Scientist: The target is a putative restriction endonuclease domain-containing protein from Sphingomonas: MTAAGNISQLRQTPVRFSAAEFMELTQHPPIVDWPGKIELVEGEIVRMAPANVRHWNAQRLAFLRLQSVFADLGTGWIVGQEPTVRLAPDTIREPDVAVLCNPDMAATLFDRAALFLAVEVADTSLAIDLGVKRLDYATALVAHYWVIDLNGRCIHVMSDPQSQDYMTRTIVRFGESIAVPGTDGTIVTD

Our starting antibody Fv, numbered sequentially along its heavy chain (HC) and light chain (LC), is: VH: EVQLVQSGAEVKKPGSSVKVSCKASGGIFRRYDISWVRQAPGQGLEWMGGIILLNDATNYAQKFQGRVTITADESTSTAYMELSSLRSEDTAVYYCARGIDYLIGFDSWGQGTLVTVSS VL: NFMLTQPHSVSESPGKTVTISCTRSSGSIGRLYVYWYQQRPGSAPTTVIYRNNERPSGVPDRFSGSIDSSSNSASLTISGLKTEDEADYYCQSNSASDNARVFGGGTKLTVL

Predicted starting complex, target first:
């Protein structure tokens, strides 16, 4: 444990969790009682503040509009809110809205391979959503990634993941049409 | 070419605050991401925080949370870093740097501002 | 979070090649890009490698960056060493959880 006279030599090692350990821990107090989202990022548990009304409503509208576009497509398209998705062995994210393709509905959590489009709504989180999250989704080869920038009143539309980043990025202003990938449909965010 | 010019050296007493400026020229100010990095004498580089100027979104290093405030004024093309409750260990050169791609890396650095905290 | 560990110092003769290592303690090296900065005495840092292995305009092609996933490390390689390369070199990468920037401890390069 400690040698006499060497207490300053003790090393503190941060606790890191696997995805499996994380899923087990989230079923128990105090973690099960935490408000808001909980994610696992390179083994660290990250707690998110609960969504405010502005964020909640923007997320709700994004979900409803994407659901409307995908409602008539056959075979295995599912639009949902805050699905738990494993992106890597030590990284689990909960995108605000997701379009899943042929997901395993019997599994404990979704796998990155089913995640076709991830959508994040950014009120105060823009730096993270356009920074490290962008790279995490691209590294997991999530084909499409959107960030709805509430303060900038625009949507960052990213695609073509290559290695660790998206190679295509466009910005669509609120009020303009966004083409929905994998479909002939469009949506408008206001 | 982007140039970052910082305010001059300052001498401060413990417990006070300092506000360092970083004026950017060349290019469109709102498209910059500005970070603040400090270097104590004989020590390495330490990131303090940054701001995305498009929408004033900030990100602070955990060590400085609650003591540092980063702001910007588009009308003067100037970013600011304010560090409060100064201690002697805050004596350092403070650099501003333009962030590459939403605060991931840096491609331009200011000349540095020496802040000395002494009684 | 994580640490980036660099050797404290390295030295080599003019005309030779030196490699400066940067080992990441947790999470995958290069996943969030690695940057390298040069700081000559009394000067502000300058960027010599961005996004793992890309050189900014004006940086000589004798500077190169690489990633070694098996050792979870990045490397800055400087070939054809010149006395003007004598400087401190820092690697930098990001925390995936909060996008914080983390610098390595720095490496003093001496050209003998």
């Amino acid at each position: 444990m400690t040698a006499a006279g060497n207490i300053s030599q003790l090393r503190q090692t941060p606790v890191r969790f696997s995805a499996a350990e994380f899923m087990e821990l989230t079923q128990h107090p105090p973690i099960v009682d935490w408000p808001g989202k909980i994610e696992l990022v390179e083994g660290e548990i990250v707690r998110m503040a609960p969504a405010n009304v502005r964020h909640w409503n923007a997320q709700r509208l994004a979900f409803l509009r994407l659901q409307s576009v995908f409602a008539d497509l056959g075979t295995g398209w599912i639009v949902g809110q805050e699905p738990t998705v494993r992106l890597a062995p030590d990284t689990i994210r909960e995108p605000d809205v997701a379009v899943l393709c042929n997901p395993d509905m019997a599994a404990t959590l979704f796998d990155r391979a089913a995640l076709f489009l991830a959508v994040e709504v950014a009120d105060t989180s823009l730096a993270i959503d356009l920074g490290v999250k962008r790279l995490d989704y691209a590294t997991a080869l999530v084909a499409h990634y959107w960030v709805i920038d509430l303060n900038g009143r625009c949507i960052h539309v990213m695609s073509d993941p290559q290695s660790q980043d998206y190679m295509t990025r466009t910005i669509v202003r609120f009020g303009e049409s966004i083409a929905v990938p994998g479909t002939d449909g469009t949506i408008v965010t206001d | 070419e982007v140039q970052l010019v910082q305010s001059g050296a300052e001498v401060k007493k413990p417990g006070s605050s300092v506000k360092v400026s970083c004026k950017a020229s060349g290019g469109i100010f709102r498209r910059y991401d500005i970070s603040w990095v400090r270097q104590a004498p004989g020590q390495g580089l330490e990131w303090m925080g940054g701001i995305i100027l498009l929408n004033d979104a900030t990100n602070y290093a955990q060590k400085f949370q609650g003591r540092v405030t980063i702001t910007a004024d588009e009308s003067t093309s100037t970013a600011y870093m304010e560090l409060s409750s100064l201690r002697s260990e805050d004596t350092a050169v403070y650099y501003c740097a333009r962030g590459i791609d939403y605060l991931i890396g840096f491609d331009s650095w200011g000349q540095g501002t020496l802040v000395t905290v002494s009684s | 979070n994580f640490m980036l560990t660099q050797p404290h110092s390295v030295s080599e003769s003019p005309g030779k090649t030196v490699t400066i290592s940067c080992t990441r303690s947790s999470g995958s090296i290069g996943r969030l890009y690695v940057y390298w900065y040069q700081q000559r005495p009394g000067s502000a840092p300058t960027t010599v490698i961005y996004r793992n292995n890309e050189r900014p305009s004006g940086v000589p092609d004798r500077f190169s960056g690489s990633i070694d996933s098996s050792s979870n490390s990045a490397s800055l390689t400087i070939s054809g060493l010149k006395t003007e390369d004598e400087a401190d070199y820092y690697c930098q990468s990001n925390s995936a959880s909060d996008n914080a920037r983390v610098f390595g401890g720095g490496t003093k390069l001496t050209v003998l």

Colleague: All the structures and binding effects we discuss are computed, not measured.

Scientist: HC Asn55 grazes target Leu126, Asp149 and Asn151. If we make HC N55S, do we lose affinity?

Colleague: No, we are predicted to gain it, so this becomes the best design so far. The serine settles against target Asn151, and a shorter polar side chain probably fits more comfortably here.

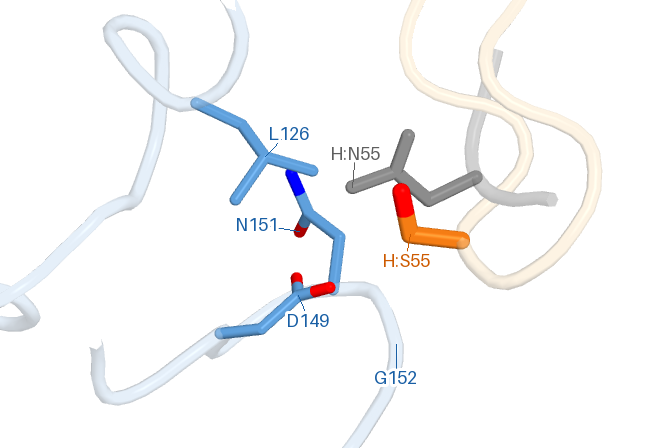
HC N55S, with the old side chain gray, the new one orange, and target Leu126, Asp149, Asn151 and Gly152 blue. Dashes in these pictures mark polar contacts in a single prediction; some don't hold up in repeat predictions, and the text doesn't count them.

Scientist: LC Tyr33 rests on target Leu135 and Gln164 and hydrogen-bonds to Asp165. Would LC Y33F be preferred over the best design so far?

Colleague: No, they are predicted to bind about equally, so tyrosine stays. Phenylalanine keeps the packing but loses the hydrogen bond. The hydroxyl may matter little, or a new salt bridge from LC Arg51 to target Asp165 may compensate.

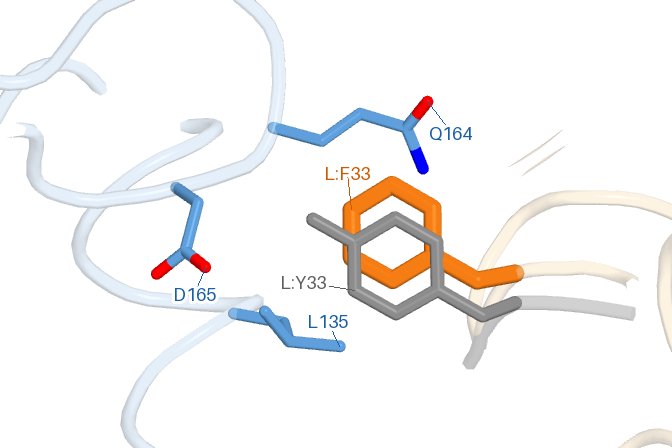
LC Y33F beside target Leu135, Gln164 and Asp165.

Scientist: LC Arg31 forms salt bridges with target Glu42 and Asp136 and a backbone hydrogen bond with Gln164, though it lies near target Arg93. Is LC R31N an upgrade?

Colleague: No, it's a large predicted downgrade. There is no reliable pose to inspect, but a short, neutral asparagine presumably cannot replace an arginine that pairs with both acids.

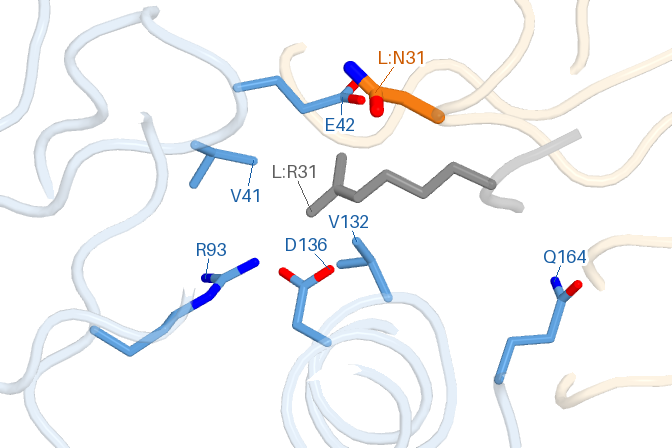
LC R31N overlaid on the earlier pose, with target Glu42, Arg93, Asp136 and Gln164.

Scientist: LC Ala96 lightly brushes target Val41 and Val132. If we make LC A96V, do we lose affinity?

Colleague: Yes, predicted affinity falls sharply. This candidate's placement is uncertain, so I can only infer that a branched side chain is too bulky here.

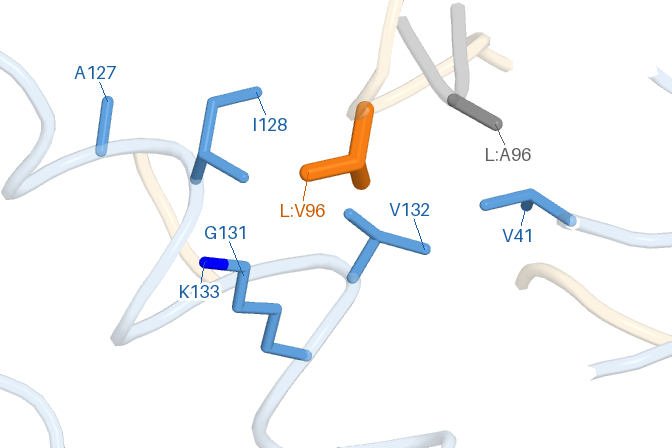
LC A96V overlaid on the earlier pose, with target Val41, Ile128, Gly131 and Val132.

Scientist: HC Ser55 sits against target Asn151. Would HC S55R be preferred for engaging the target?

Colleague: No, the best design so far is expected to bind far better. No dependable pose emerges. Arginine may be too long for a spot that favors serine over asparagine, even with target Asp149 nearby.

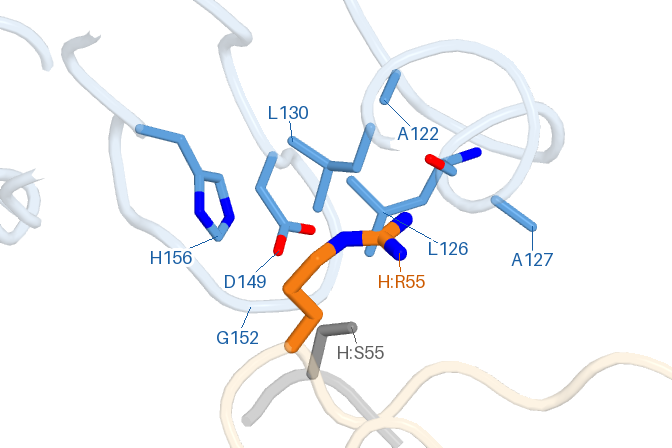
HC S55R overlaid on the earlier pose, with target Leu126, Leu130, Asp149 and His156.

Scientist: LC Arg51 has no consistent contact, while LC Asn99 touches target Ala127 and hydrogen-bonds to its backbone. Is LC R51W/N99I an upgrade?

Colleague: No, it's a steep computed downgrade, with no trustworthy pose. Isoleucine's side chain cannot make that hydrogen bond, which may contribute, but either mutation could be responsible.

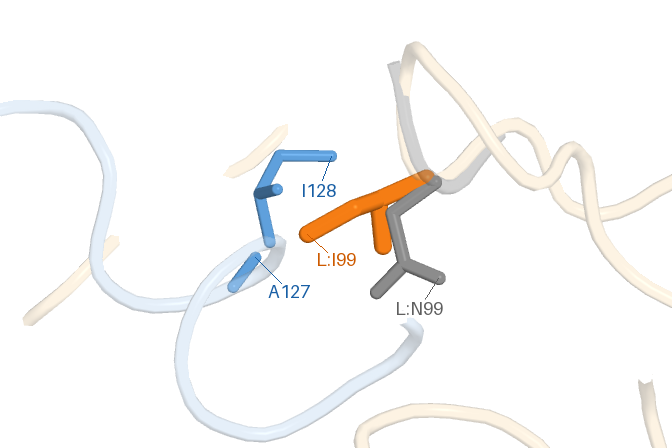
LC N99I beside target Ala127 and Ile128.

Scientist: LC Asn52 only just reaches target Gln164. If we make LC N52D, do we lose affinity?

Colleague: Yes, modelled affinity falls, so asparagine stays. Aspartate makes the same faint contact. Elsewhere, HC Tyr102 stops resting on target Arg169 while other contacts form, leaving no clear explanation.

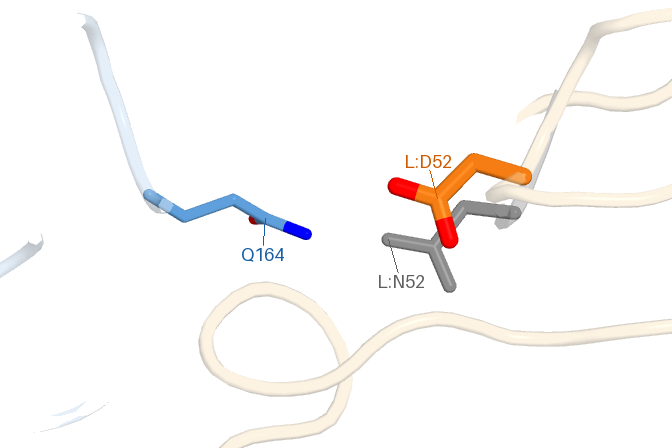
LC N52D beside target Gln164.

Scientist: Neither HC Ile100 nor LC Asn94 holds a steady contact with the target. Would HC I100L/LC N94V be preferred?

Colleague: Yes, it is predicted to bind better, and both mutations carry forward. The leucine still has no steady partner, but the valine meets target Val132. Nearby, LC Arg31 trades packing against target Glu42 for Thr139. The new hydrophobic contact plausibly helps, though the mutations' effects can't be separated.

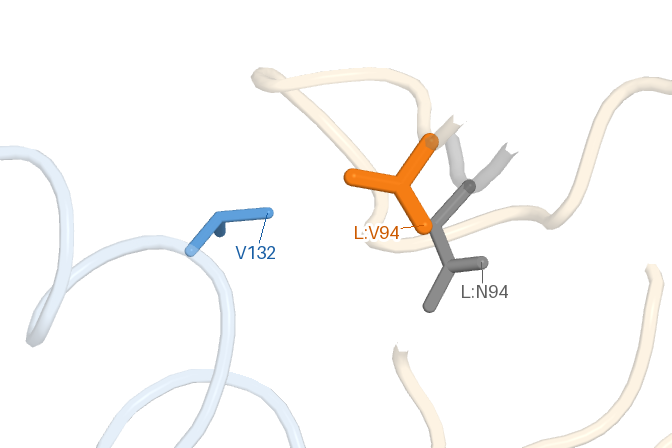
LC N94V beside target Val132.

Scientist: HC Leu54 skims a target patch including Asp149, Gly152 and Ile171, and LC Ser97 touches and hydrogen-bonds to target Glu44. Is HC L54I/LC S97I an upgrade?

Colleague: Yes, it's a predicted upgrade, and we keep both. HC Ile54 still only skims its patch. LC Ile97 gives up the hydrogen bond but lies across target Val41, Glu44 and Val46, while LC Asn99 gains packing and a hydrogen bond to the backbone of target Val132. Covering the strand's valines may outweigh the lost bond, although neither mutation is tested alone.

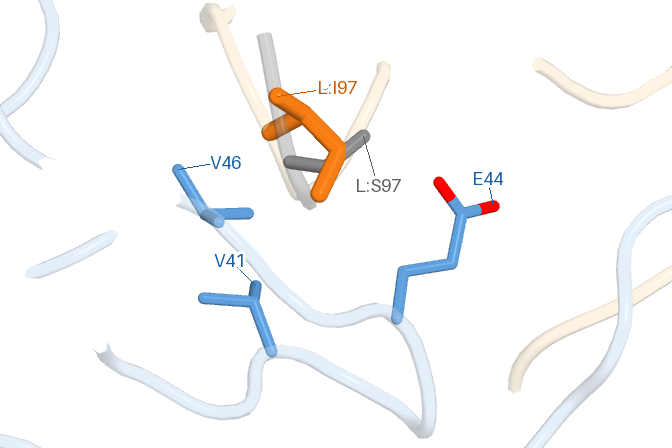
LC S97I beside target Val41, Glu44 and Val46.

Scientist: LC Ala96 now leans on target Glu42. If we make LC A96F, do we lose affinity?

Colleague: Yes, computed affinity drops a long way. The ring touches target Glu42 and Val132, so the contacts alone don't explain it. Together with the valine result, this suggests little tolerance for anything larger than alanine.

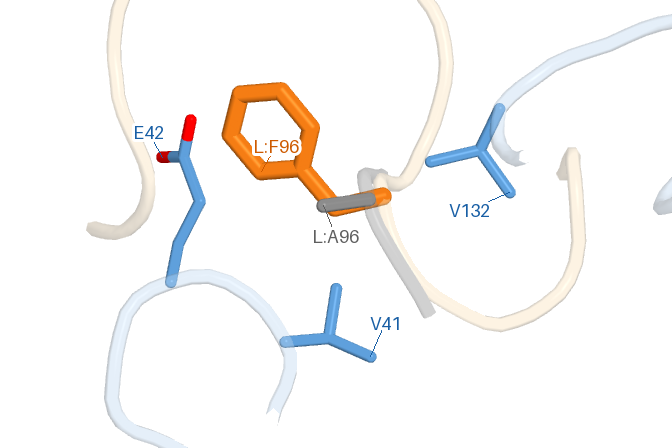
LC A96F beside target Val41, Glu42 and Val132.

Scientist: LC Arg31 still pairs with target Glu42 and Asp136, and LC Tyr33 contacts target Leu135, Gln164 and Asp165. Would LC R31N/Y33L be preferred?

Colleague: No, the best design so far binds far better in the predictions. Both new residues keep some packing, but the arginine's salt bridges and the tyrosine's hydrogen bond vanish, and LC Leu32 loses contact with target Val132 and Leu135. Since LC R31N alone is so costly, we can't judge leucine at position 33.

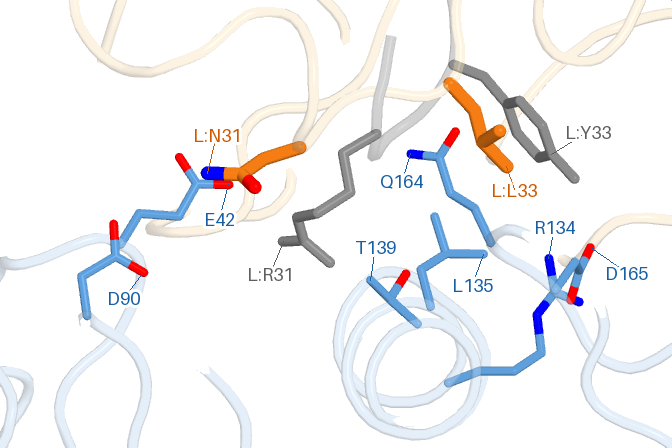
LC R31N/Y33L beside target Glu42, Leu135, Thr139, Gln164 and Asp165.

Scientist: HC Ser55 now hydrogen-bonds to target Asp149, and HC Asp101 makes slight contact with target Arg134 and Arg169. Is HC S55G/D101T an upgrade?

Colleague: No, it's a major predicted downgrade, and the complex can't be modelled with confidence. The candidate removes a hydrogen-bonding hydroxyl and a negative charge near the arginines, and either loss could matter.

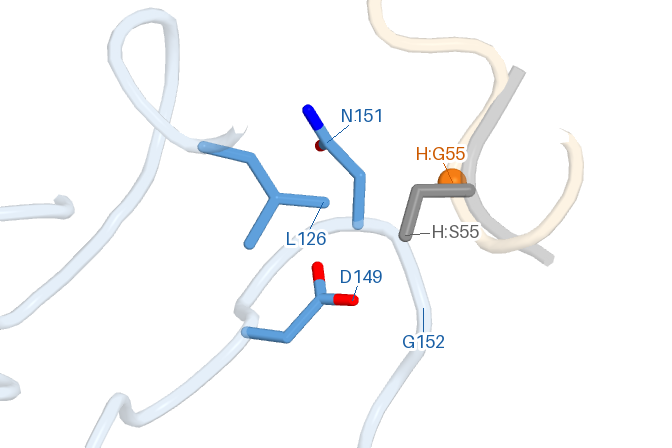
HC S55G beside target Leu126, Asp149, Asn151 and Gly152.

Scientist: On the other chain, LC Arg101 has no stable target contact. If we make LC R101L, do we lose affinity?

Colleague: No, we gain predicted affinity, so the mutation is kept. Leucine has no stable contact either, but HC Asp101 gains a backbone hydrogen bond with target Arg134. The effect is probably indirect, perhaps through loop shape or reduced positive charge.

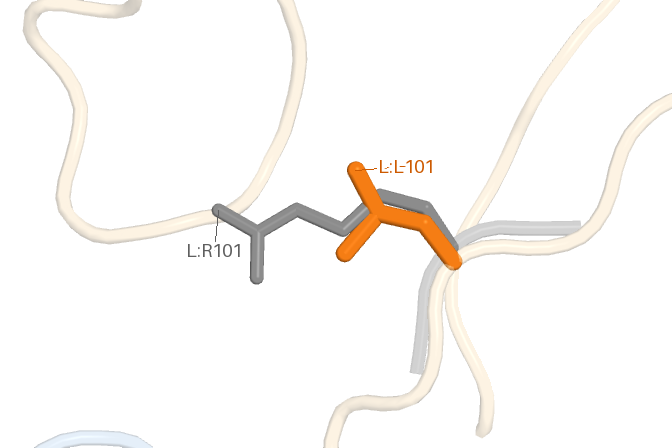
LC R101L, with no target residue close enough to draw.

Scientist: HC Ser55 keeps its bond to target Asp149, while LC Asn99 nestles against target Ile128 and Val132, hydrogen-bonding to the latter's backbone. Would HC S55Y/LC N99M be preferred?

Colleague: No, the best design so far is expected to bind much more strongly. With no credible pose, the cause is uncertain. Tyrosine may crowd its site, and methionine lacks the amide for that backbone bond.

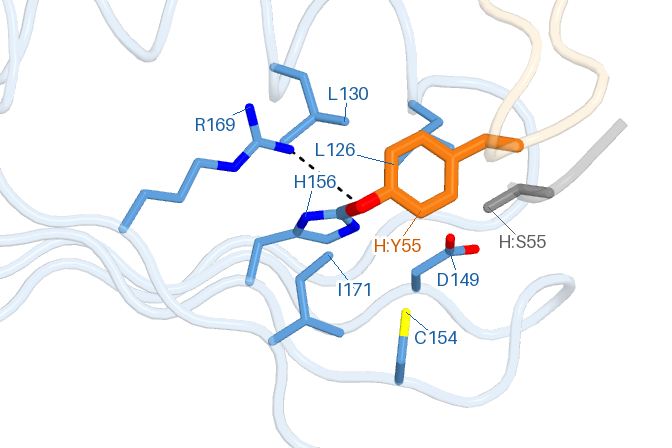
HC S55Y beside target Leu126, Leu130, Asp149, His156 and Ile171.

Scientist: LC Val94 sits against target Val132. Is LC V94W an upgrade?

Colleague: No, it's a large modelled downgrade. Tryptophan finds no lasting contact, LC Arg31 loses target Thr139, LC Ile97 loses target Val46, and HC Asp101 loses a salt bridge to target Arg169. The big ring probably disturbs a fit that compact valine allows.

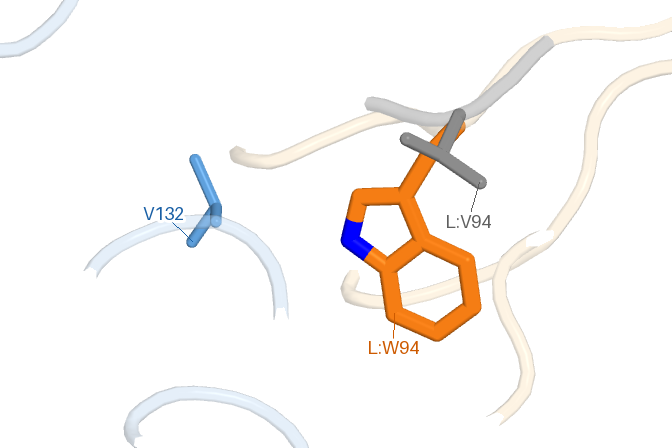
LC V94W beside target Val132.

Scientist: Which design is best overall?

Colleague: The one carrying HC L54I/N55S/I100L and LC N94V/S97I/R101L. It has a confidently modelled interface and is predicted to bind far better than the start. Its sequence is: VH: EVQLVQSGAEVKKPGSSVKVSCKASGGIFRRYDISWVRQAPGQGLEWMGGIILISDATNYAQKFQGRVTITADESTSTAYMELSSLRSEDTAVYYCARGLDYLIGFDSWGQGTLVTVSS VL: NFMLTQPHSVSESPGKTVTISCTRSSGSIGRLYVYWYQQRPGSAPTTVIYRNNERPSGVPDRFSGSIDSSSNSASLTISGLKTEDEADYYCQSVSAIDNALVFGGGTKLTVL

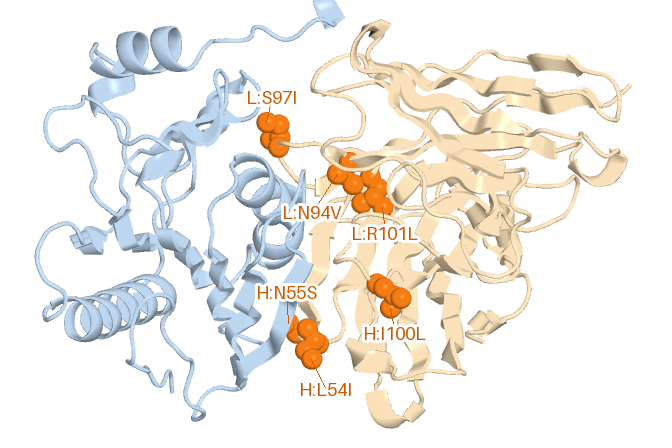
The final complex, with the target pale blue, the binder pale orange, and side chains that differ from the start as orange spheres.

Scientist: So what does this target want from a binder?

Colleague: The predictions favor hydrophobic cover for the target's helical stretch from Leu126 to Leu135, supplied by HC Ile52, Tyr102 and Ile104 and LC Leu32, Tyr33 and Val94. Phenylalanine serves about as well at LC 33. LC Ile97 extends the cover to target Val41 and Val46, though its support, like that for LC Val94, comes from paired mutations.

Among polar contacts, they most clearly favor LC Arg31 pairing with target Glu42 and Asp136, and a small serine at HC 55 beside target Asp149. HC Asp101, facing target Arg134 and Arg169, and LC Asn99, bonding to the helix backbone, also look worth keeping, although neither is changed alone. Away from direct contact, leucine is preferred to arginine at LC 101.

They disfavor aspartate at LC 52 and added bulk where space appears limited, so avoid long side chains at HC 55, keep LC 94 compact, and leave alanine at LC 96.